User: The target is RsmD, a 16S rRNA guanine methyltransferase from Mycoplasmatota, possibly a single domain of it.

Its sequence is: MKIIAGKYKNKKLISFSKNTKPTASMVLEAVFNMLYTIDGIVLDLFAGSGQYGFEALSRGASFVYFNDVDKEAYRSLLVNKSNLKLKNELKITQLDYLEALKYYRKKTLFFEIVFLDPPYQFNDEMIAELLDQVSLVSKTIVLERAKKSSVITISNKKIIKEKNYGKKKIIIYQ

The starting binder, an 80-residue miniprotein, is: QDLSELLEILKEVFKNLSDENFKAFYEMYFGEDSGDFSPEDFKEKVESDSSDDETIEKLFDALIKALEKENERDDERIRQ

Predicted starting complex, target first:
């Protein structure tokens, strides 16, 4: 896996998780093209190897919070941070996503962009609750789901993009 | 999990490892201060000695612990 553009273009990202498939570079590039400008504080809540969060750092995010409950994902994030020689530009946690959201609330954080690539076992009710919580602390939400997943609306943000890329559906709320 | 893949990851990590994190790794792995021993000197030794599964896994474990220690200084209250 490689970072596509920006300060860390072509730098390698590694993943120790054998059951997690990386997001295709075509999907990542399409997402960041739809976002245009990347700045401010970003959240990668189900980070995996950190493809979304590290791409955001490369493209101008000032700070990224990475979270993943999975130990091998957490280890991947630590190694990728080290390989990119990053120190003060990010924070990595290994928390359940609800505990991570509590942590961000305690810090009174507001995110320019939140990337949500939850496990596909998340049902529509879990996604709706997740979106409700995240929408209160963010400007833009990028949700990645399986192509045949339902499109869930939230009351305080509009869907500004909805696109399929292969077997994936990308929904952007703003 | 593939030993060959893990060795390649270790080489890449040591290539990019900060002096602070190398010292932490060295203490985790050997139980003593690195002194003047450099990441480059150690990289050369790893390449010559590391065909043994147990050695590679121990090197990896020590490296991860060093990186975790750096990360813990920033958020001790919620570290898992």
């Amino acid at each position: 896996m490689k970072i596509i553009a920006g300060k860390y273009k072509n730098k390698k990202l590694i993943s120790f998780s054998k059951n997690t498939k990386p997001t295709a570079s075509m999907v990542l590039e399409a997402v960041f093209n739809m976002l245009y400008t990347i700045d401010g504080i970003v959240l990668d809540l189900f980070a995996g190897s950190g493809q979304y969060g590290f791409e955001a750092l490369s493209r101008g995010a000032s700070f990224v919070y990475f979270n993943d409950v999975d130990k091998e994902a957490y280890r991947s994030l630590l190694v990728n941070k080290s390989n990119l020689k990053l120190k003060n530009e990010l924070k990595i946690t290994q928390l359940d996503y609800l505990e991570a959201l509590k942590y961000y609330r305690k810090k009174t954080l507001f995110f320019e962009i939140v990337f949500l690539d939850p496990p596909y076992q998340f049902n529509d009710e879990m996604i709706a609750e997740l979106l409700d919580q995240v929408s209160l602390v963010s400007k833009t939400i990028v949700l990645e789901r399986a192509k045949k997943s339902s499109v869930i609306t939230i009351s305080n943000k509009k869907i500004i993009k909805e696109k399929n890329y292969g077997k994936k559906k990308i929904i952007i709320y703003q | 999990q593939d030993l060959s893949e893990l060795l390649e990851i270790l080489k890449e990590v040591f290539k990019n490892l900060s002096d602070e994190n190398f010292k932490a790794f060295y203490e985790m792995y050997f139980g003593e201060d690195s002194g003047d021993f450099s990441p480059e000197d150690f990289k050369e030794k790893v390449e010559s000695d590391s065909s043994d599964d147990e050695t590679i896994e121990k090197l990896f474990d020590a490296l991860i612990k060093a990186l975790e220690k750096e990360n813990e200084r920033d958020d001790e209250r919620i570290r898992q």

Where does it sit?

Expert: Mainly, the binder's first and fourth helices lie against the target's Y74–N83 helix, the loop around F16 and the strand around I92. All structures and binding effects here are computed, not measured. Each mutant is compared with the parent, the best binder so far.

User: Binder I9 touches target F16, E20 pairs with target K87, and D53 has no steady partner. What happens to binding with I9L/E20N/D53L?

Expert: It probably deteriorates sharply. L9 touches target I14 and F16, but N20 and L53 hold nothing. The lost salt bridge may matter, though no change is isolated.

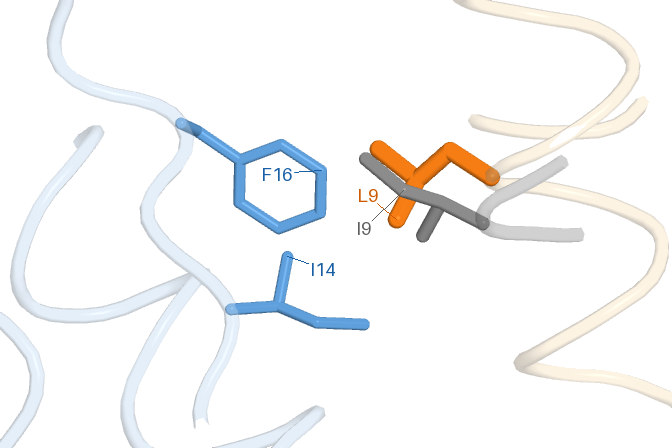
I9L beside target I14 and F16, with the old side chain gray, the new one orange and the target blue. The close-ups each come from a single predicted structure, whose polar contacts are dashed; only those that persist from model to model count as bonds in the text.

User: Binder V13 grazes target V79, S82 and N83. Would V13N be an upgrade?

Expert: No, a large predicted downgrade. N13 hydrogen-bonds to target S82 and N83, while binder N16 loses N83. The new bonds may not repay stripping water from an amide.

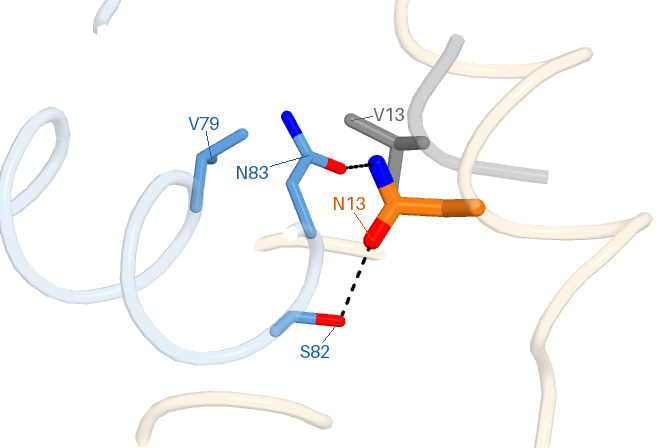
V13N with target V79, S82 and N83.

User: Binder R79 has no steady contact. Good or bad for binding: R79D?

Expert: Good, by prediction. D79 forms salt bridges with target K91 and K107 and a hydrogen bond with Y103, while binder E70 and D74 pair with target K87. An acid likely suits these lysines, which would repel arginine. This becomes the parent.

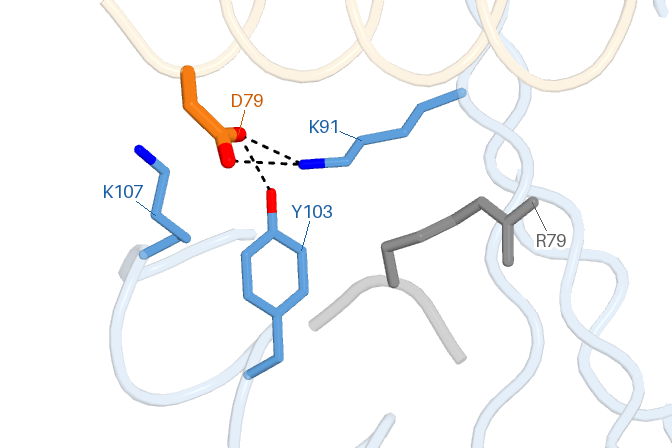
R79D with target K91, Y103 and K107, the old binder laid onto the new pose.

User: Binder I9 touches target I14 and F16, and N21 brushes S82. Binder N71 touches target L78 and hydrogen-bonds to Y74, K81 and the I92 backbone. Does I9E/N21H/N71L weaken the interaction?

Expert: Yes, it is predicted to. E9 keeps its neighbors and H21 bonds to target S82, but L71 makes only nonpolar contacts, and both salt bridges to target K87 go. Losing the asparagine's hydrogen bonds is one plausible cause.

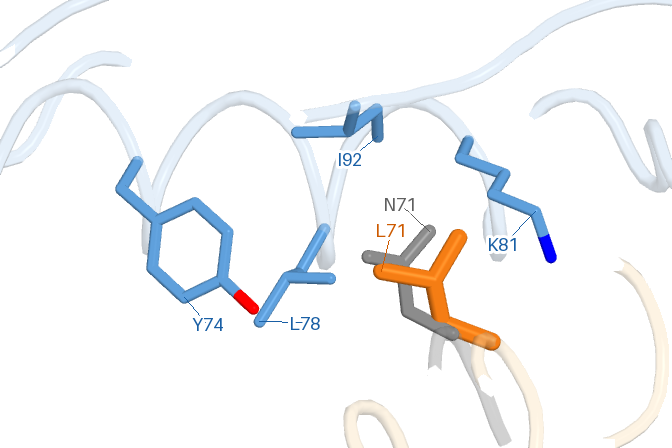
N71L with target Y74, L78, K81 and I92.

User: Binder I9 and N71 have those same partners, and I64 rests against target R75. Is I9K/I64D/N71H likely to gain or lose affinity?

Expert: Likely to lose it. K9 bonds to the target's S15 backbone, D64 pairs with R75, and H71 keeps only the Y74 hydrogen bond. The new polar contacts may not replace the lost packing and bonds.

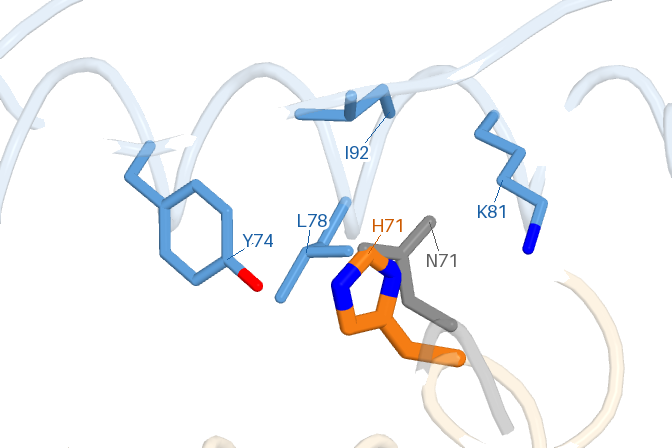
N71H with target Y74, L78, K81 and I92.

User: Binder N16 touches target N83, and its backbone bonds to K85. Is N16L a stronger binder?

Expert: No, it is predicted to be much weaker. L16 still touches target N83, but the backbone bond goes, as does binder N71's bond to target Y74. Leucine may unsettle the pose at this polar spot.

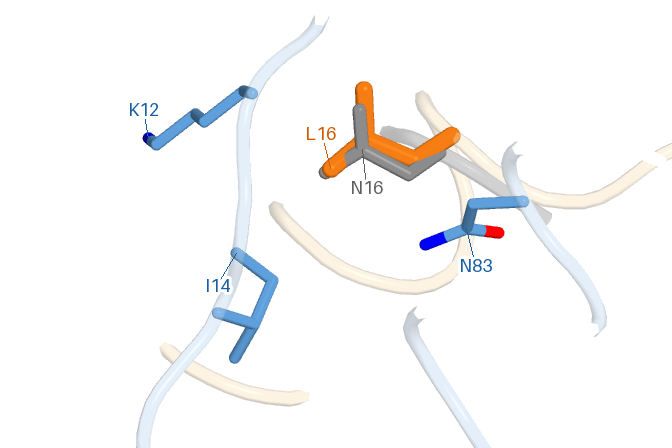
N16L with target K12, I14 and N83, the old binder laid onto the new pose.

User: Binder E70 pairs with target K87, D75 touches K91, and R77 bonds to N88 near the like-charged K87. What does E70N/D75L/R77E do?

Expert: Binding probably stays level. L75 touches target T93, while N70 and E77 have no steady partners. Relieved repulsion may offset the lost attractions.

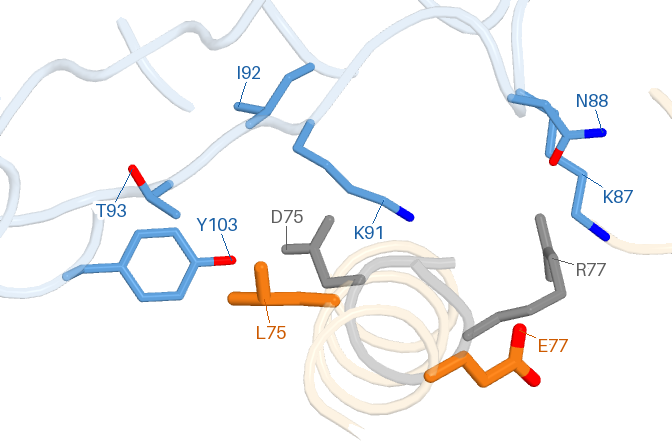
D75L/R77E with target K87, N88, K91 and T93.

User: Binder V13 still grazes target V79, S82 and N83. Would V13T be an upgrade?

Expert: No, more of a wash in the prediction. T13 hydrogen-bonds to target N83. Unlike asparagine, threonine keeps valine's branched shape, which may explain the tolerance.

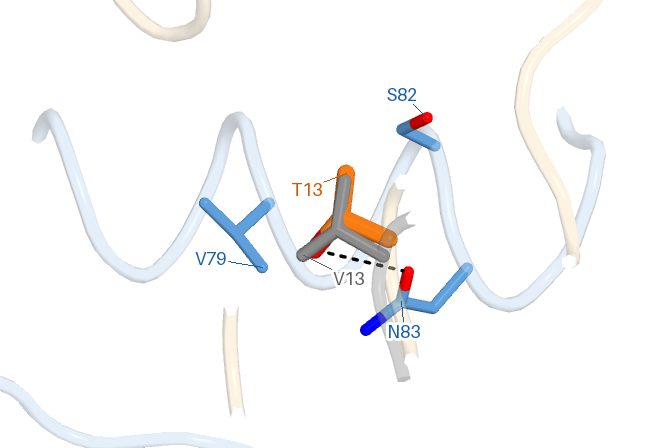
V13T with target V79, S82 and N83.

User: Binder I78 lies against target F63. Good or bad: I78L?

Expert: Neither, as modelled. L78 meets the same ring, which apparently accepts either hydrophobic shape.

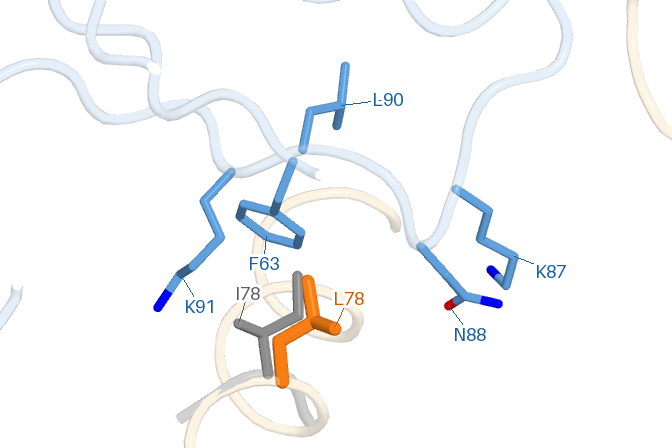
I78L with target F63 and K91.

User: Binder L67 covers target L78, V79 and S82, E68 touches L78, and D75 touches K91. Does L67M/E68Q/D75E weaken the interaction?

Expert: Yes, greatly, in the prediction. M67 and E75 keep their partners, and Q68 shifts to target Y74. These contacts don't explain so large a drop.

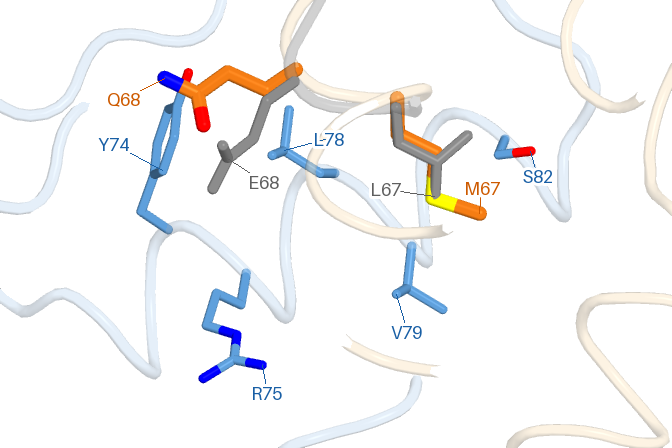
L67M/E68Q with target Y74, L78, V79 and S82.

User: Binder V13 lightly meets target V79, S82 and N83, F60 touches F16, and D75 touches K91. Does V13T/F60L/D75N gain or lose affinity?

Expert: It likely gains, and becomes the parent. T13 settles against target V79, L60 keeps F16, and binder I64 now reaches that ring too. N75 adds a hydrogen bond to the target's I92 backbone, plausibly because its amide can donate one. V13T alone looked neutral, but the credit can't be assigned.

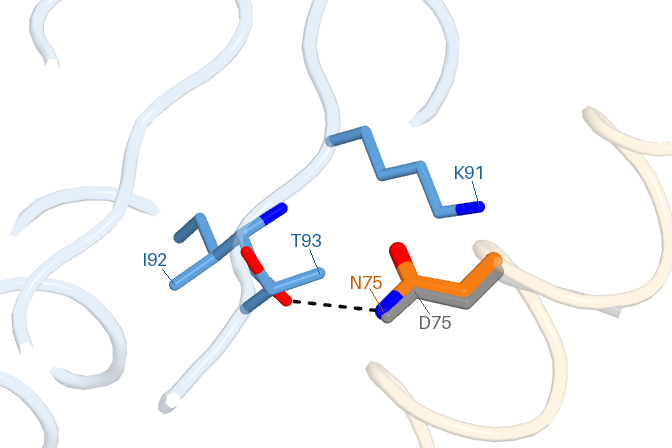
D75N with target K91, I92 and T93.

User: Binder I64 now touches target F16, R75 and V79. Is I64L stronger?

Expert: No, it is expected to bind about as well. L64 loses target V79 but keeps F16 and R75, which seems enough.

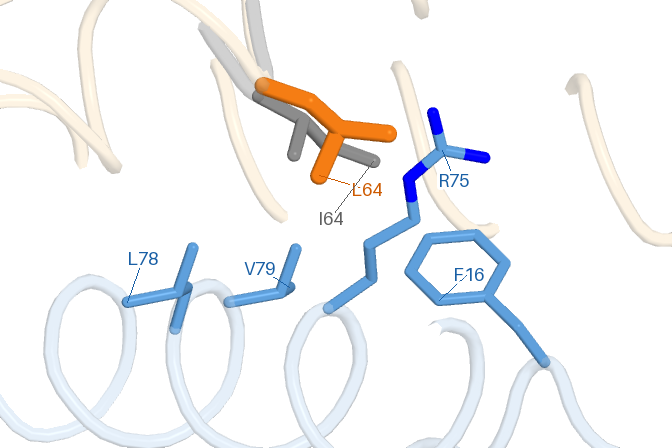
I64L with target F16, R75 and V79.

User: Binder I9 sits against target I14 and F16. What happens with I9L alone?

Expert: Binding probably deteriorates. L9 keeps both partners, but binder T13 loses target V79 and binder N16 loses its backbone bond to K85. The different branching may shift the first helix.

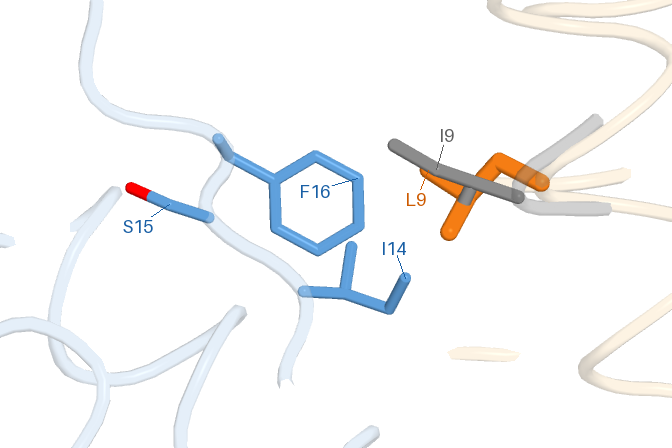
I9L with target I14, S15 and F16.

User: Binder N16 holds target N83 and K85, E27 has no steady partner, and I78 touches target F63. Would N16G/E27K/I78L be an upgrade?

Expert: No, a predicted downgrade. G16 keeps the backbone bond but loses target N83, K27 holds nothing, and L78 adds target K91. I78L looked harmless earlier, so suspicion falls on the other two.

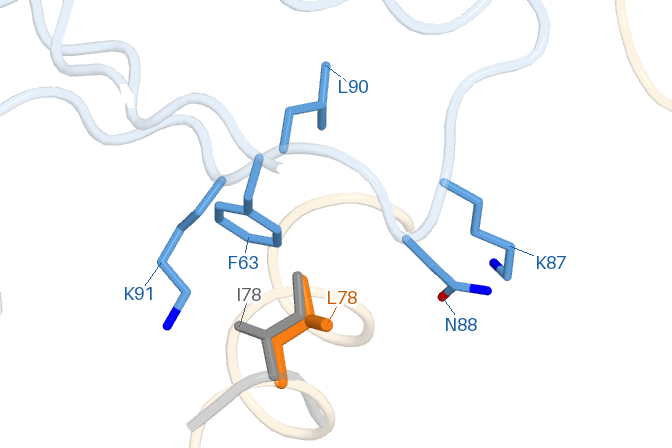
I78L with target F63 and K91.

User: Good or bad: N16G alone, from those same contacts with target N83 and K85?

Expert: Bad, by prediction. G16 merely skims target S82 and K85. With leucine also faring poorly, asparagine's size and polarity both seem to matter.

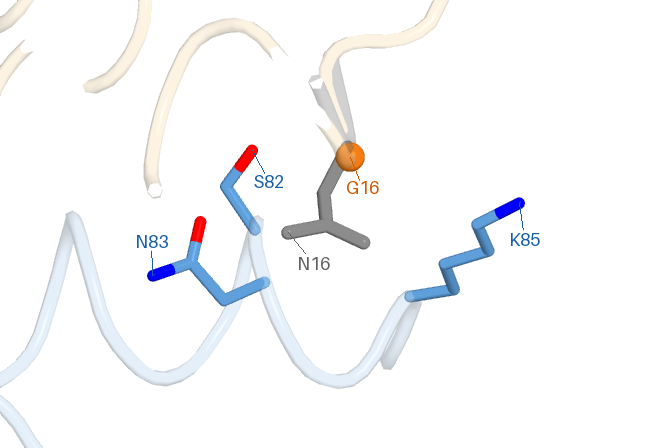
N16G with target S82, N83 and K85.

User: Binder I64 lies among target F16, R75 and V79. Does I64K weaken the interaction?

Expert: Yes, it is predicted to weaken greatly, and the mutant can't be placed reliably on the target. Lysine would presumably put a positive charge in a hydrophobic patch beside target R75.

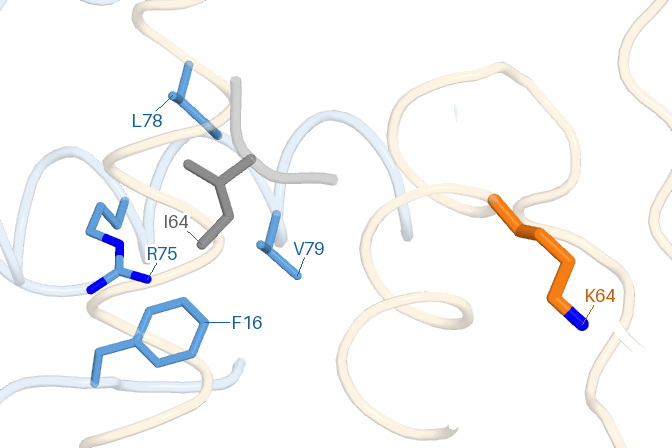
I64K with target F16, R75 and V79, the mutant laid onto the parent's pose.

User: Binder L17 only brushes target S82. Does L17I gain or lose affinity?

Expert: Likely neither. I17 makes the same faint contact, so little probably rests on the swap.

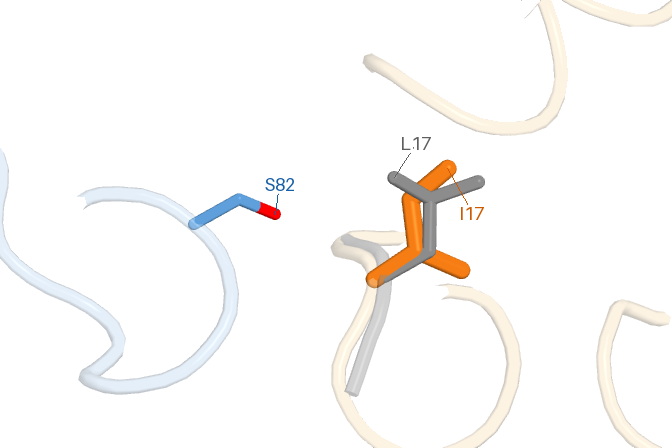
L17I with target S82.

User: Binder E70 forms a salt bridge with target K87. Is E70D stronger?

Expert: No, it should bind about as well, as modelled. D70 keeps the bridge, perhaps because the flexible lysine can reach either acid.

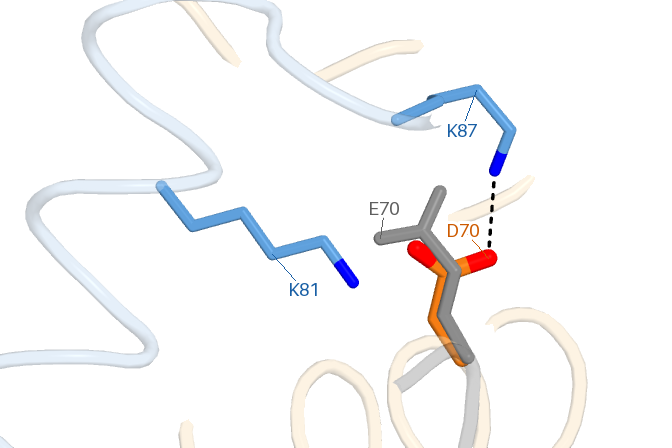
E70D with target K81 and K87.

User: Which design is best overall?

Expert: The one carrying V13T/F60L/D75N/R79D, predicted to bind far better than the start, with a confidently modelled interface.

Its sequence is: QDLSELLEILKETFKNLSDENFKAFYEMYFGEDSGDFSPEDFKEKVESDSSDDETIEKLLDALIKALEKENERDNERIDQ

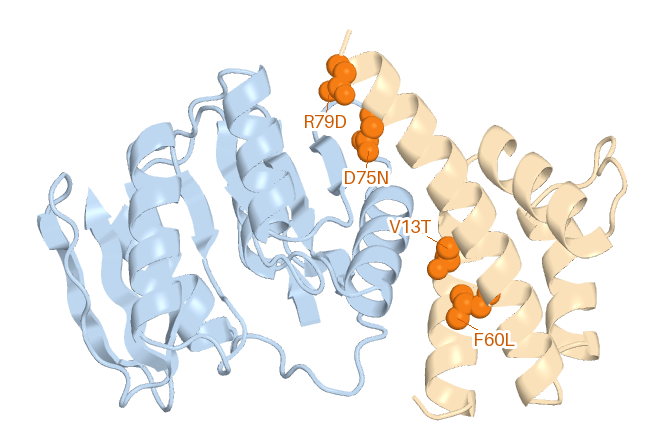
The final complex, target pale blue and binder pale orange, with the changed side chains as orange spheres.

User: What does this target want from a binder?

Expert: The predictions favor a hydrophobic center with polar edges. Binder I9, L60, I64 and L67 cover target I14, F16, L78 and V79. Isoleucine is preferred at 9, leucine also serves at 64, and valine or threonine suits 13.

At the edges, they favor asparagine at binder 16 and an acid at 79, facing target K91 and Y103. Binder N71 and N75 bond to the target's I92 backbone, though neither is changed alone, and acids at 70 and 74 meet target K87.

They disfavor lysine at binder 64, asparagine at 13, and leucine or glycine at 16. Extra hydrogen bonds don't guarantee a predicted gain, and even a swap as mild as I9L can cost.